The target is the quinol monooxygenase YgiN from Fodinibius: MKNSDLVIMTTAEAKPGKQKTVQQALRDVAKAARSQSGCIEYNVFRSAENPAVTVNFERWGSKEERDTFLASEDVKKFASAVSDGFVESPQPVSYEILEEA

The starting binder is a nanobody, numbered sequentially along its chain: DVQLVESGGGLVQPGGSLRLSCAASGFTPPLLGSGWFRQAPGKEREFIGGINFFFFSTYYAVSVKGRFTISRDNSKNTLYLQMNSLRPEDTAVYYCAASTGWLFNYPGSKLYWGQGTLVTVSS

In silico complex, binder last:
């Protein structure tokens, strides 16, 4: 893992009536991301304690490559599918590799 | 109900700068995006830029890219538009917008608008 890699984690909680739809959309956009240039990893994890809660882990070679993916039709489809689907606004958080400090 | 209030508009000379603010108050649904639109007299409302909350990325219309910057102060629940290198064609009423989807009207999304703030770029 290079120090210049972009690492982002996003925790989200689906609304009770929307868990299946939201979590399918999360899987779909993860699959689309993995096929993009510069996507090193894109994983979706579901909490074992609360299945409505998921964490998206993203790793990209650069911000520019991620921005290109974010402008894609696959991301627009994701946005439509998850509309009004979360208990509260998700907040992505950027991380740095600690091992190279 | 969520209320969006824009401020910071005014008269500025070509080449000048302005910073617009959009304060959100009231009950806030789970928003997934916010941003700015503008409408010049006799023209349709034009998207100029926004922030996606799921991915936390900014994006801009070609006409303003490199000149305008969108930022957000989460502690004040406020969205900003920094406008640099202003031109007469930037004259418009500027609207803040927010959505439970992104700044497009998707099925199941709800779109909220401010009342607008006037920016005039003239000698």
């Amino acid at each position: 893992m290079k120090n210049s890699d972009l690492v982002i984690m996003t925790t989200a909680e689906a609304k009770p009536g929307k868990q299946k739809t939201v979590q399918q959309a999360l899987r779909d956009v993860a699959k689309a991301a993995r096929s993009q240039s510069g996507c090193i990893e894109y994983n979706v994890f579901r909490s074992a304690e609360n299945p409505a809660v998921t964490v998206n882990f993203e790793r990209w070679g650069s911000k520019e490559e991620r921005d290109t993916f974010l402008a894609s039709e696959d991301v627009k489809k994701f946005a439509s599918a998850v509309s009004d689907g979360f208990v509260e606004s998700p907040q992505p958080v950027s991380y740095e590799i600690l091992e190279e400090a | 109900d969520v209320q969006l209030v824009e401020s910071g508009g005014g008269l500025v000379q070509p080449g000048g700068s302005l910073r617009l603010s959009c304060a959100a108050s009231g009950f806030t649904p789970p928003l997934l995006g916010s941003g700015w639109f503008r409408q010049a007299p006799g023209k349709e409302r034009e998207f100029i830029g926004g922030i996606n909350f799921f991915f936390f990325s900014t994006y801009y219309a070609v006409s303003v890219k490199g000149r305008f910057t969108i930022s957000r102060d989460n502690s004040k629940n406020t969205l900003y538009l920094q406008m640099n290198s202003l031109r007469p064609e930037d004259t418009a009423v500027y609207y803040c917008a927010a959505s439970t989807g992104w700044l497009f009207n998707y099925p199941g999304s709800k779109l909220y608008w401010g009342q607008g703030t006037l920016v005039t770029v003239s000698s």

All structures and binding outcomes here are computed predictions, not measurements.

Trial 1. Could F56D/G101R/W102L give the binder a tighter hold on the target? In the working design, initially the starting nanobody, F56 rests on target P92, G101 grazes target S83, and W102 lies against target V75 and A79.

Result: No, a far looser hold is predicted, with no reliable pose. Losing aromatic surface or adding charge could each be responsible.

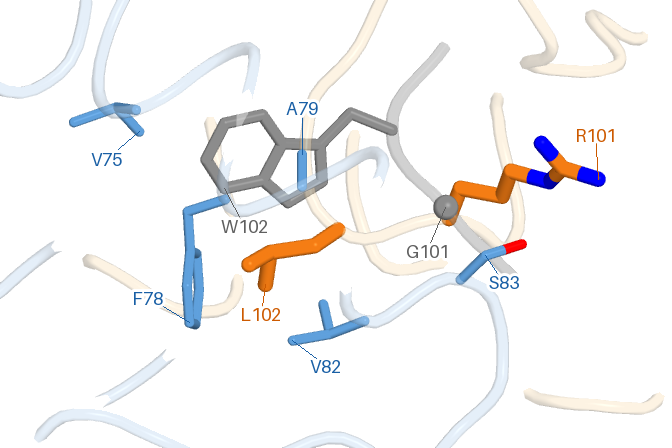
W102L and G101R near target V75, A79 and S83, with old side chains gray, new ones orange and target residues blue. Throughout, dashed lines are the polar contacts of just the one model drawn; the text goes by what most predictions agree on, which may be fewer bonds.

Trial 2. S109G: keep or toss, binding-wise? Binder S109, in CDR3, only brushes target S83.

Result: Toss; predicted binding worsens sharply, and the binder's placement becomes uncertain. So faint a contact hardly explains this, though glycine may make the loop too flexible.

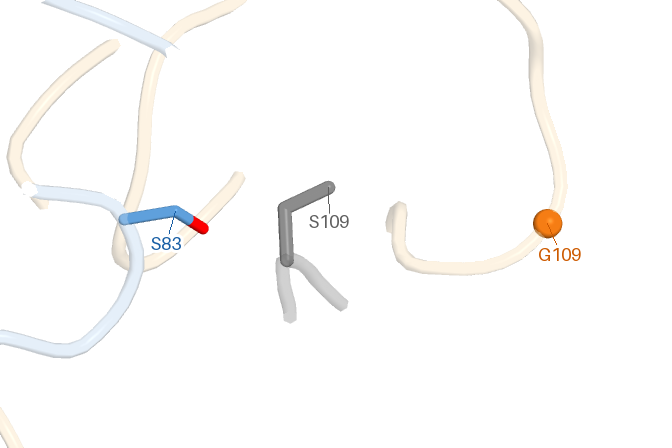
S109G overlaid on the earlier pose, beside target S83.

Trial 3. Does L32N/F53S/G101R hurt binding? Binder L32, in CDR1, sits against target V82, F86 and P90. F53 skims the target from S89 to P92, and G101 grazes target S83.

Result: Yes, it badly hurts predicted binding, leaving no dependable pose. Polar asparagine may suit leucine's hydrophobic patch poorly, but its effect is not isolated.

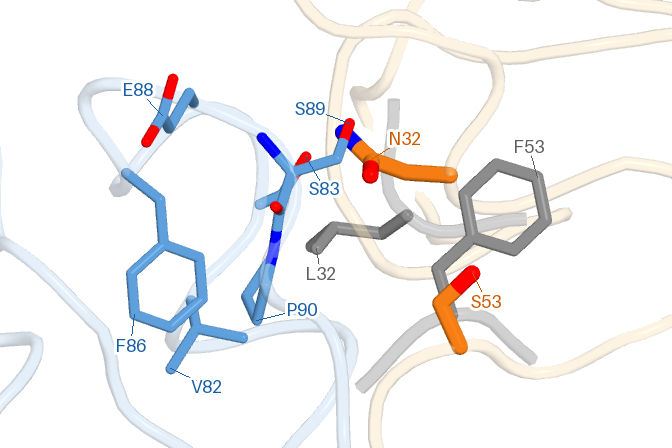
L32N and F53S overlaid on the earlier pose, near target V82, F86 and P90.

Trial 4. Could G101R/N105D tighten the binder's hold? Both positions lie in CDR3, where G101 just reaches target S83 and N105 has no consistent target contact.

Result: No, the modelled hold is much looser and the pose unresolved. Every variant with G101R so far fares badly, perhaps because arginine needs more room than glycine leaves.

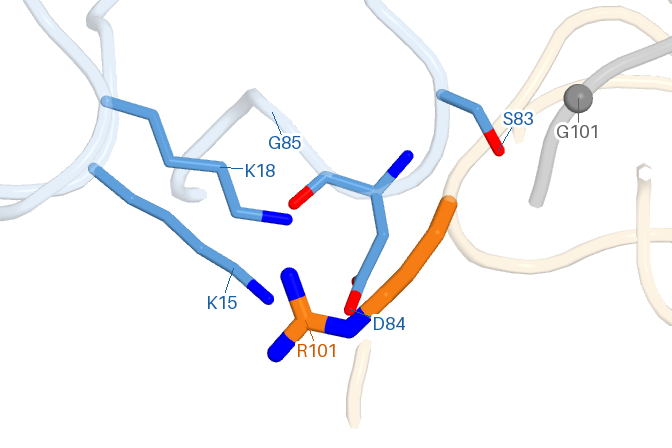
G101R overlaid on the earlier pose, near target K15, K18, S83 and D84.

Trial 5. W102L/N105D: keep or toss? Binder W102 covers target V75 and A79, while N105 has no regular partner on the target.

Result: Either. Predicted binding is about the same, and the working design stays unchanged. L102 retains the contact with target A79 but not V75. Binder F104 gains target K76, while binder L32 loses target P90. The large ring seems dispensable, and tolerance of N105D here points to G101R as the problem in trial 4.

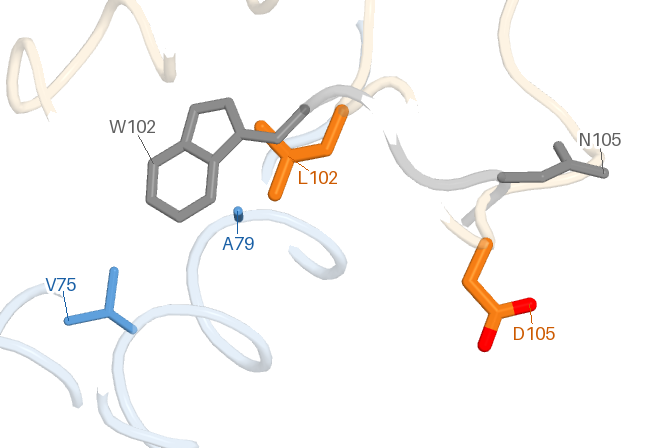
W102L and N105D, shown with target V75 and A79.

Trial 6. Does L32N/S57A/N105D hurt binding? Binder L32 nestles against target V82, F86 and P90, S57 in CDR2 meets target L70, and N105 makes no lasting contact.

Result: Yes, computed binding falls steeply, and no trustworthy pose emerges. L32N is shared with trial 3, which suggests that this hydrophobic patch needs a nonpolar partner.

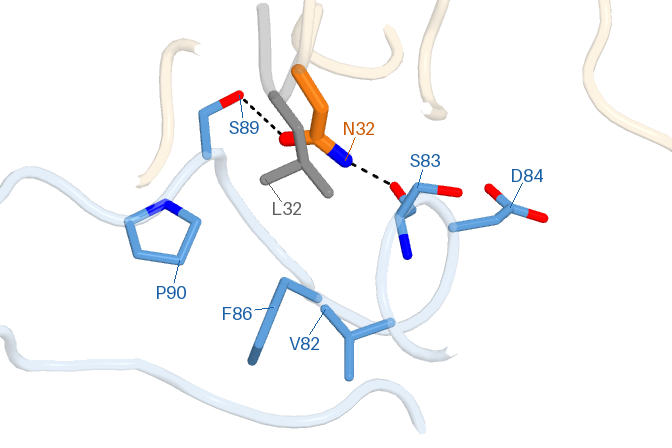
L32N beside target V82, F86 and P90.

Trial 7. Could N52M give the binder a firmer grip? Binder N52, in CDR2, has no stable contact with the target.

Result: Yes, a firmer grip is predicted, and N52M enters the working design. M52 reaches F78 and A79 on a target helix, where its flexible, nonpolar side chain probably fits better than a short amide. Binder F55 also gains target V29, and binder Y59 hydrogen-bonds to the backbone of target L70, although binder W102 eases off target A79.

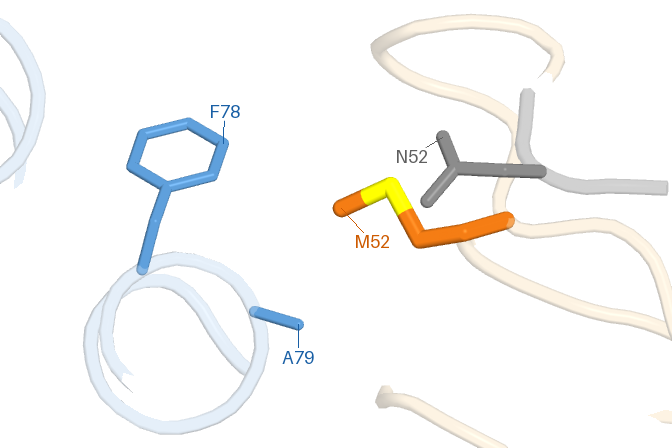
N52M beside target F78 and A79.

Trial 8. F53Y/G101S/Y106I: keep or toss? Binder F53 lightly touches target S89, P90 and P92, G101 brushes target S83, and Y106 leans on target A79 and S80.

Result: Toss; predicted binding worsens. Y53 remains peripheral, and I106 keeps only target S80. S101 rests on target S83 and hydrogen-bonds to the backbone of target A79. However, binder M52 loses target F78 and A79, and binder F55 loses target V29. The lost hydrophobic packing may outweigh the new hydrogen bond.

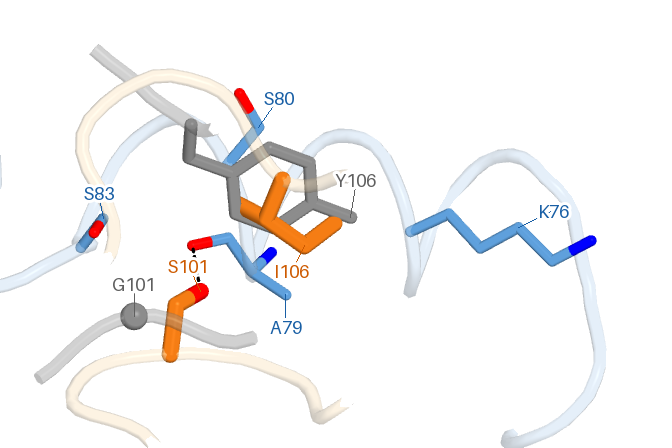
Y106I and G101S near target A79, S80 and S83.

Trial 9. Does F55S/Y106F/S109G harm binding? Binder F55, in CDR2, lies among target V29, Y42, E58, L70, V75 and F78, and its backbone hydrogen-bonds to target R66. Y106 meets target A79 and S80, and S109 grazes target S83.

Result: Yes, predicted binding suffers greatly, with no credible pose. Serine probably cannot fill the ring's largely hydrophobic pocket, but S109G is already damaging alone, so the blame is uncertain.

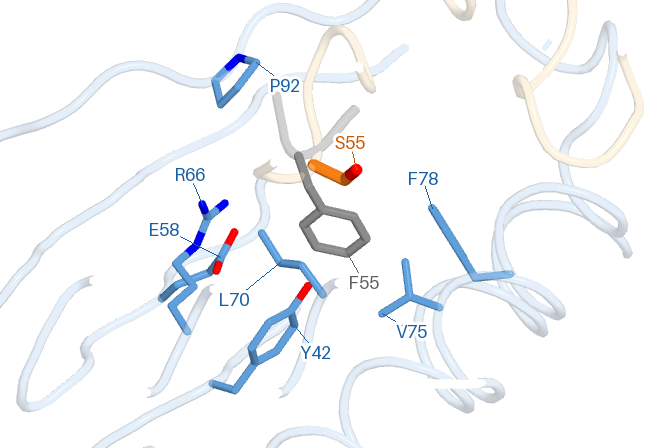
F55S overlaid on the earlier pose, among target Y42, R66, L70, V75 and F78.

Trial 10. Could L32F/S57R/Y106L strengthen the hold? Binder L32 contacts target V82, S83, F86 and P90, S57 adjoins target L70, and Y106 lies over target A79 and S80.

Result: No, a far weaker hold is expected, and the binder cannot be placed reliably. Phenylalanine and arginine may crowd sites that suit smaller residues, though losing the tyrosine could also matter.

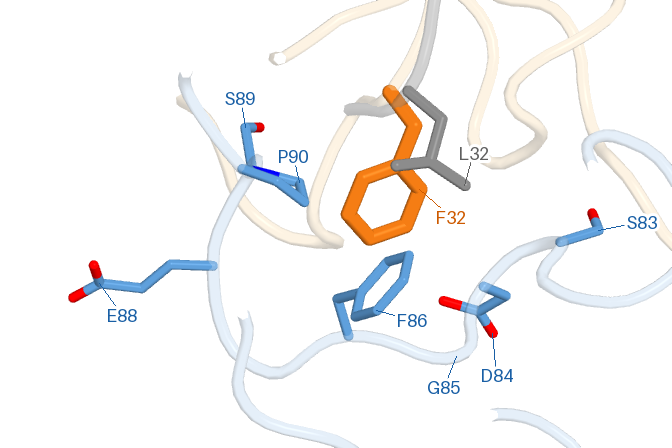
L32F overlaid on the earlier pose, near target S83, F86 and P90.

Trial 11. F55E/F56W/S109N: keep or toss? Binder F55 occupies the pocket around target L70, V75 and F78, F56 rests on target P92, and S109 skims target S83.

Result: Toss; modelled binding is much worse and the pose indeterminate. Burying glutamate among hydrophobic residues and near target E58 is plausibly costly, but the other substitutions may contribute.

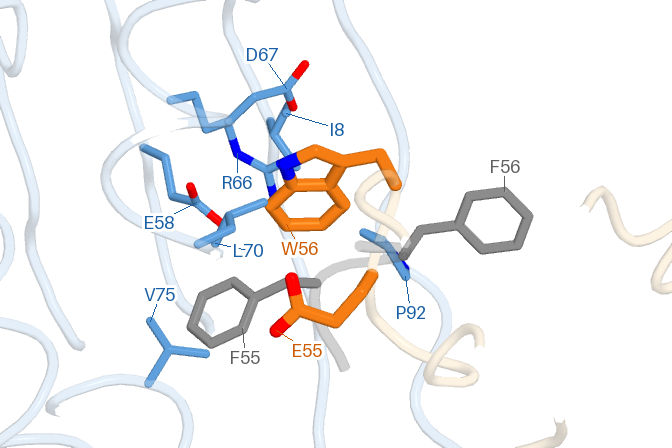
F55E and F56W overlaid on the earlier pose, near target E58, L70, V75 and P92.

Trial 12. Does F54W hurt binding? Binder F54, in CDR2, is surrounded by target T10, L26, N56, F78, F86 and P90.

Result: Yes, it severely hurts predicted binding, and no convincing pose remains. Tryptophan is also aromatic, so the likely trouble is its size and shape in a pocket that fits phenylalanine closely.

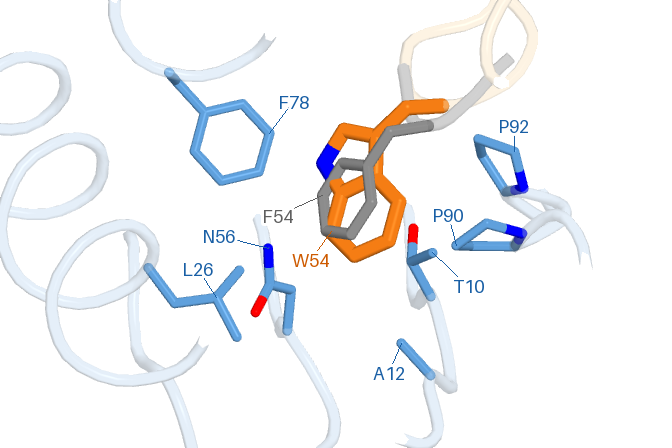
F54W among target T10, L26, N56, F78 and P90.

Trial 13. Could S57A/N105D give a tighter hold? Binder S57 sits against target L70, and N105 lacks a steady partner on the target.

Result: Yes, the computed hold is tighter, and both substitutions join the working design. A57 still meets target L70, D105 stays unengaged, and binder F55 gains target F69. Alanine may suit the neighboring leucine better than polar serine does, although an indirect effect of D105 is possible.

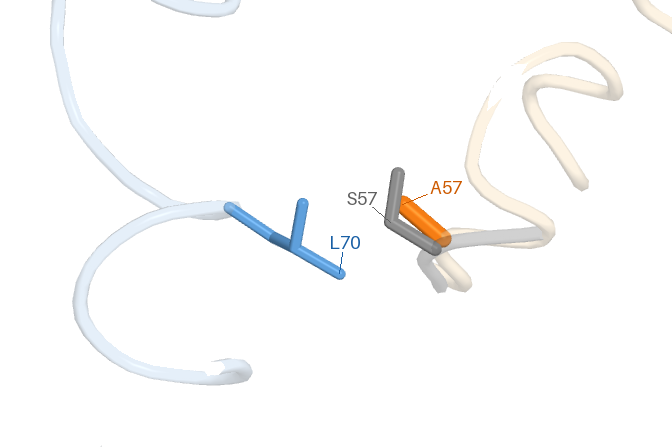
S57A beside target L70.

Trial 14. P30R: keep or toss? Binder P30, in CDR1, lies along the target loop at F86, V87 and E88.

Result: Toss; predicted binding drops sharply. R30 forms a salt bridge with target D84 but also presses against the positively charged target K15, and binder F55 loses target F69. Repulsion and the loss of proline's packing and rigidity probably cost more than the salt bridge returns.

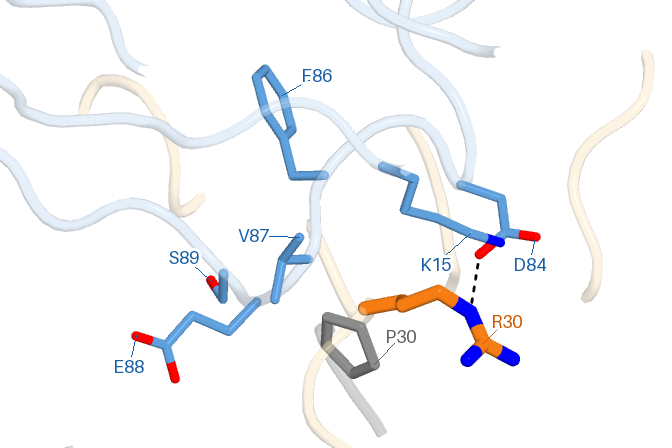
P30R near target K15, D84, F86, V87 and E88.

Trial 15. Does T58A/W102L/Y106D hurt binding? Binder T58, in CDR2, has no persistent target contact, W102 now only brushes target A79 and S83, and Y106 rests on target S80.

Result: No, it helps predicted binding, and all three pass into the working design. L102 settles against target F78 and A79, D106 merely grazes the target, and A58 remains unengaged. Binder L103 gains target K76 and A79, binder M52 shifts from target F78 and A79 to V75, and binder F55 loses target V29. Better packing along the helix may explain the gain, but no single substitution can be credited.

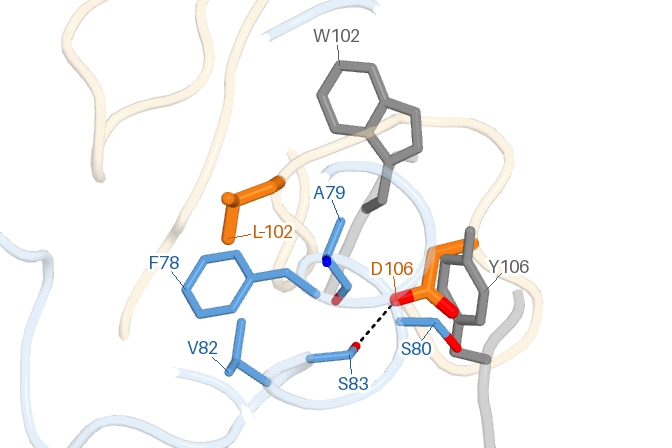
W102L and Y106D near target F78, A79, S80 and S83.

Trial 16. Could F53S tighten the binder's grip? Binder F53, in CDR2, makes only glancing contact with target S89, P90 and P92.

Result: No, a much looser grip is predicted. S53 hydrogen-bonds to target S89, but binder L32 loses target P90 and binder M52 loses target V75. The ring may brace neighboring binder residues despite touching so little of the target.

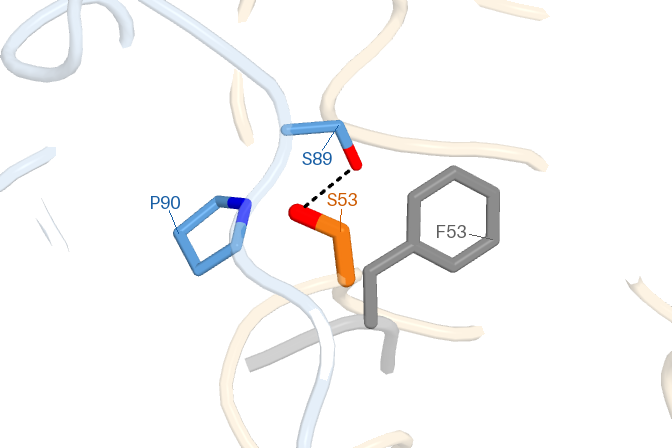
F53S beside target S89 and P90.

The best design overall carries N52M/S57A/T58A/W102L/N105D/Y106D: DVQLVESGGGLVQPGGSLRLSCAASGFTPPLLGSGWFRQAPGKEREFIGGIMFFFFAAYYAVSVKGRFTISRDNSKNTLYLQMNSLRPEDTAVYYCAASTGLLFDDPGSKLYWGQGTLVTVSS

It is predicted to bind far better than the starting nanobody, with moderate confidence in the modelled interface.

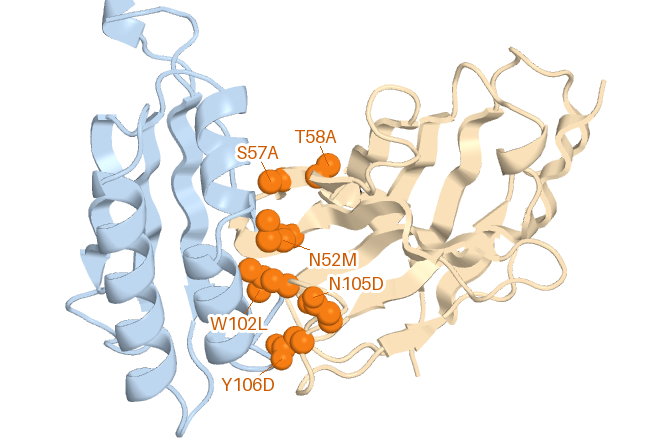
The final complex, with the target pale blue, the binder pale orange and side chains that differ from the start as orange spheres.

What does this target want from a binder? The predictions favor a hydrophobic core in CDR2, with binder F54 in the pocket lined by target L26, F78 and F86, F55 against target L70 and F78, and F56 on target P92. In CDR1, they favor proline at 30 and leucine at 32 along the target loop from F86 to P90. Backbone hydrogen bonds from binder L31, F54, F55 and T100 reach target S89, T10, R66 and D84, respectively.

Around that core, the predictions favor aliphatic side chains: binder M52, L102 and L103 on the target helix from V75 to A79, and probably a small alanine at 57 beside target L70. They also favor retaining binder F53 and S109, however slight their contacts. They argue against tryptophan at binder position 54 and arginine at 30. From combined substitutions, and so less certainly, they also discourage arginine at 101 and polar residues at 32 or 55. In these models, a new hydrogen bond or salt bridge does not make up for lost hydrophobic packing.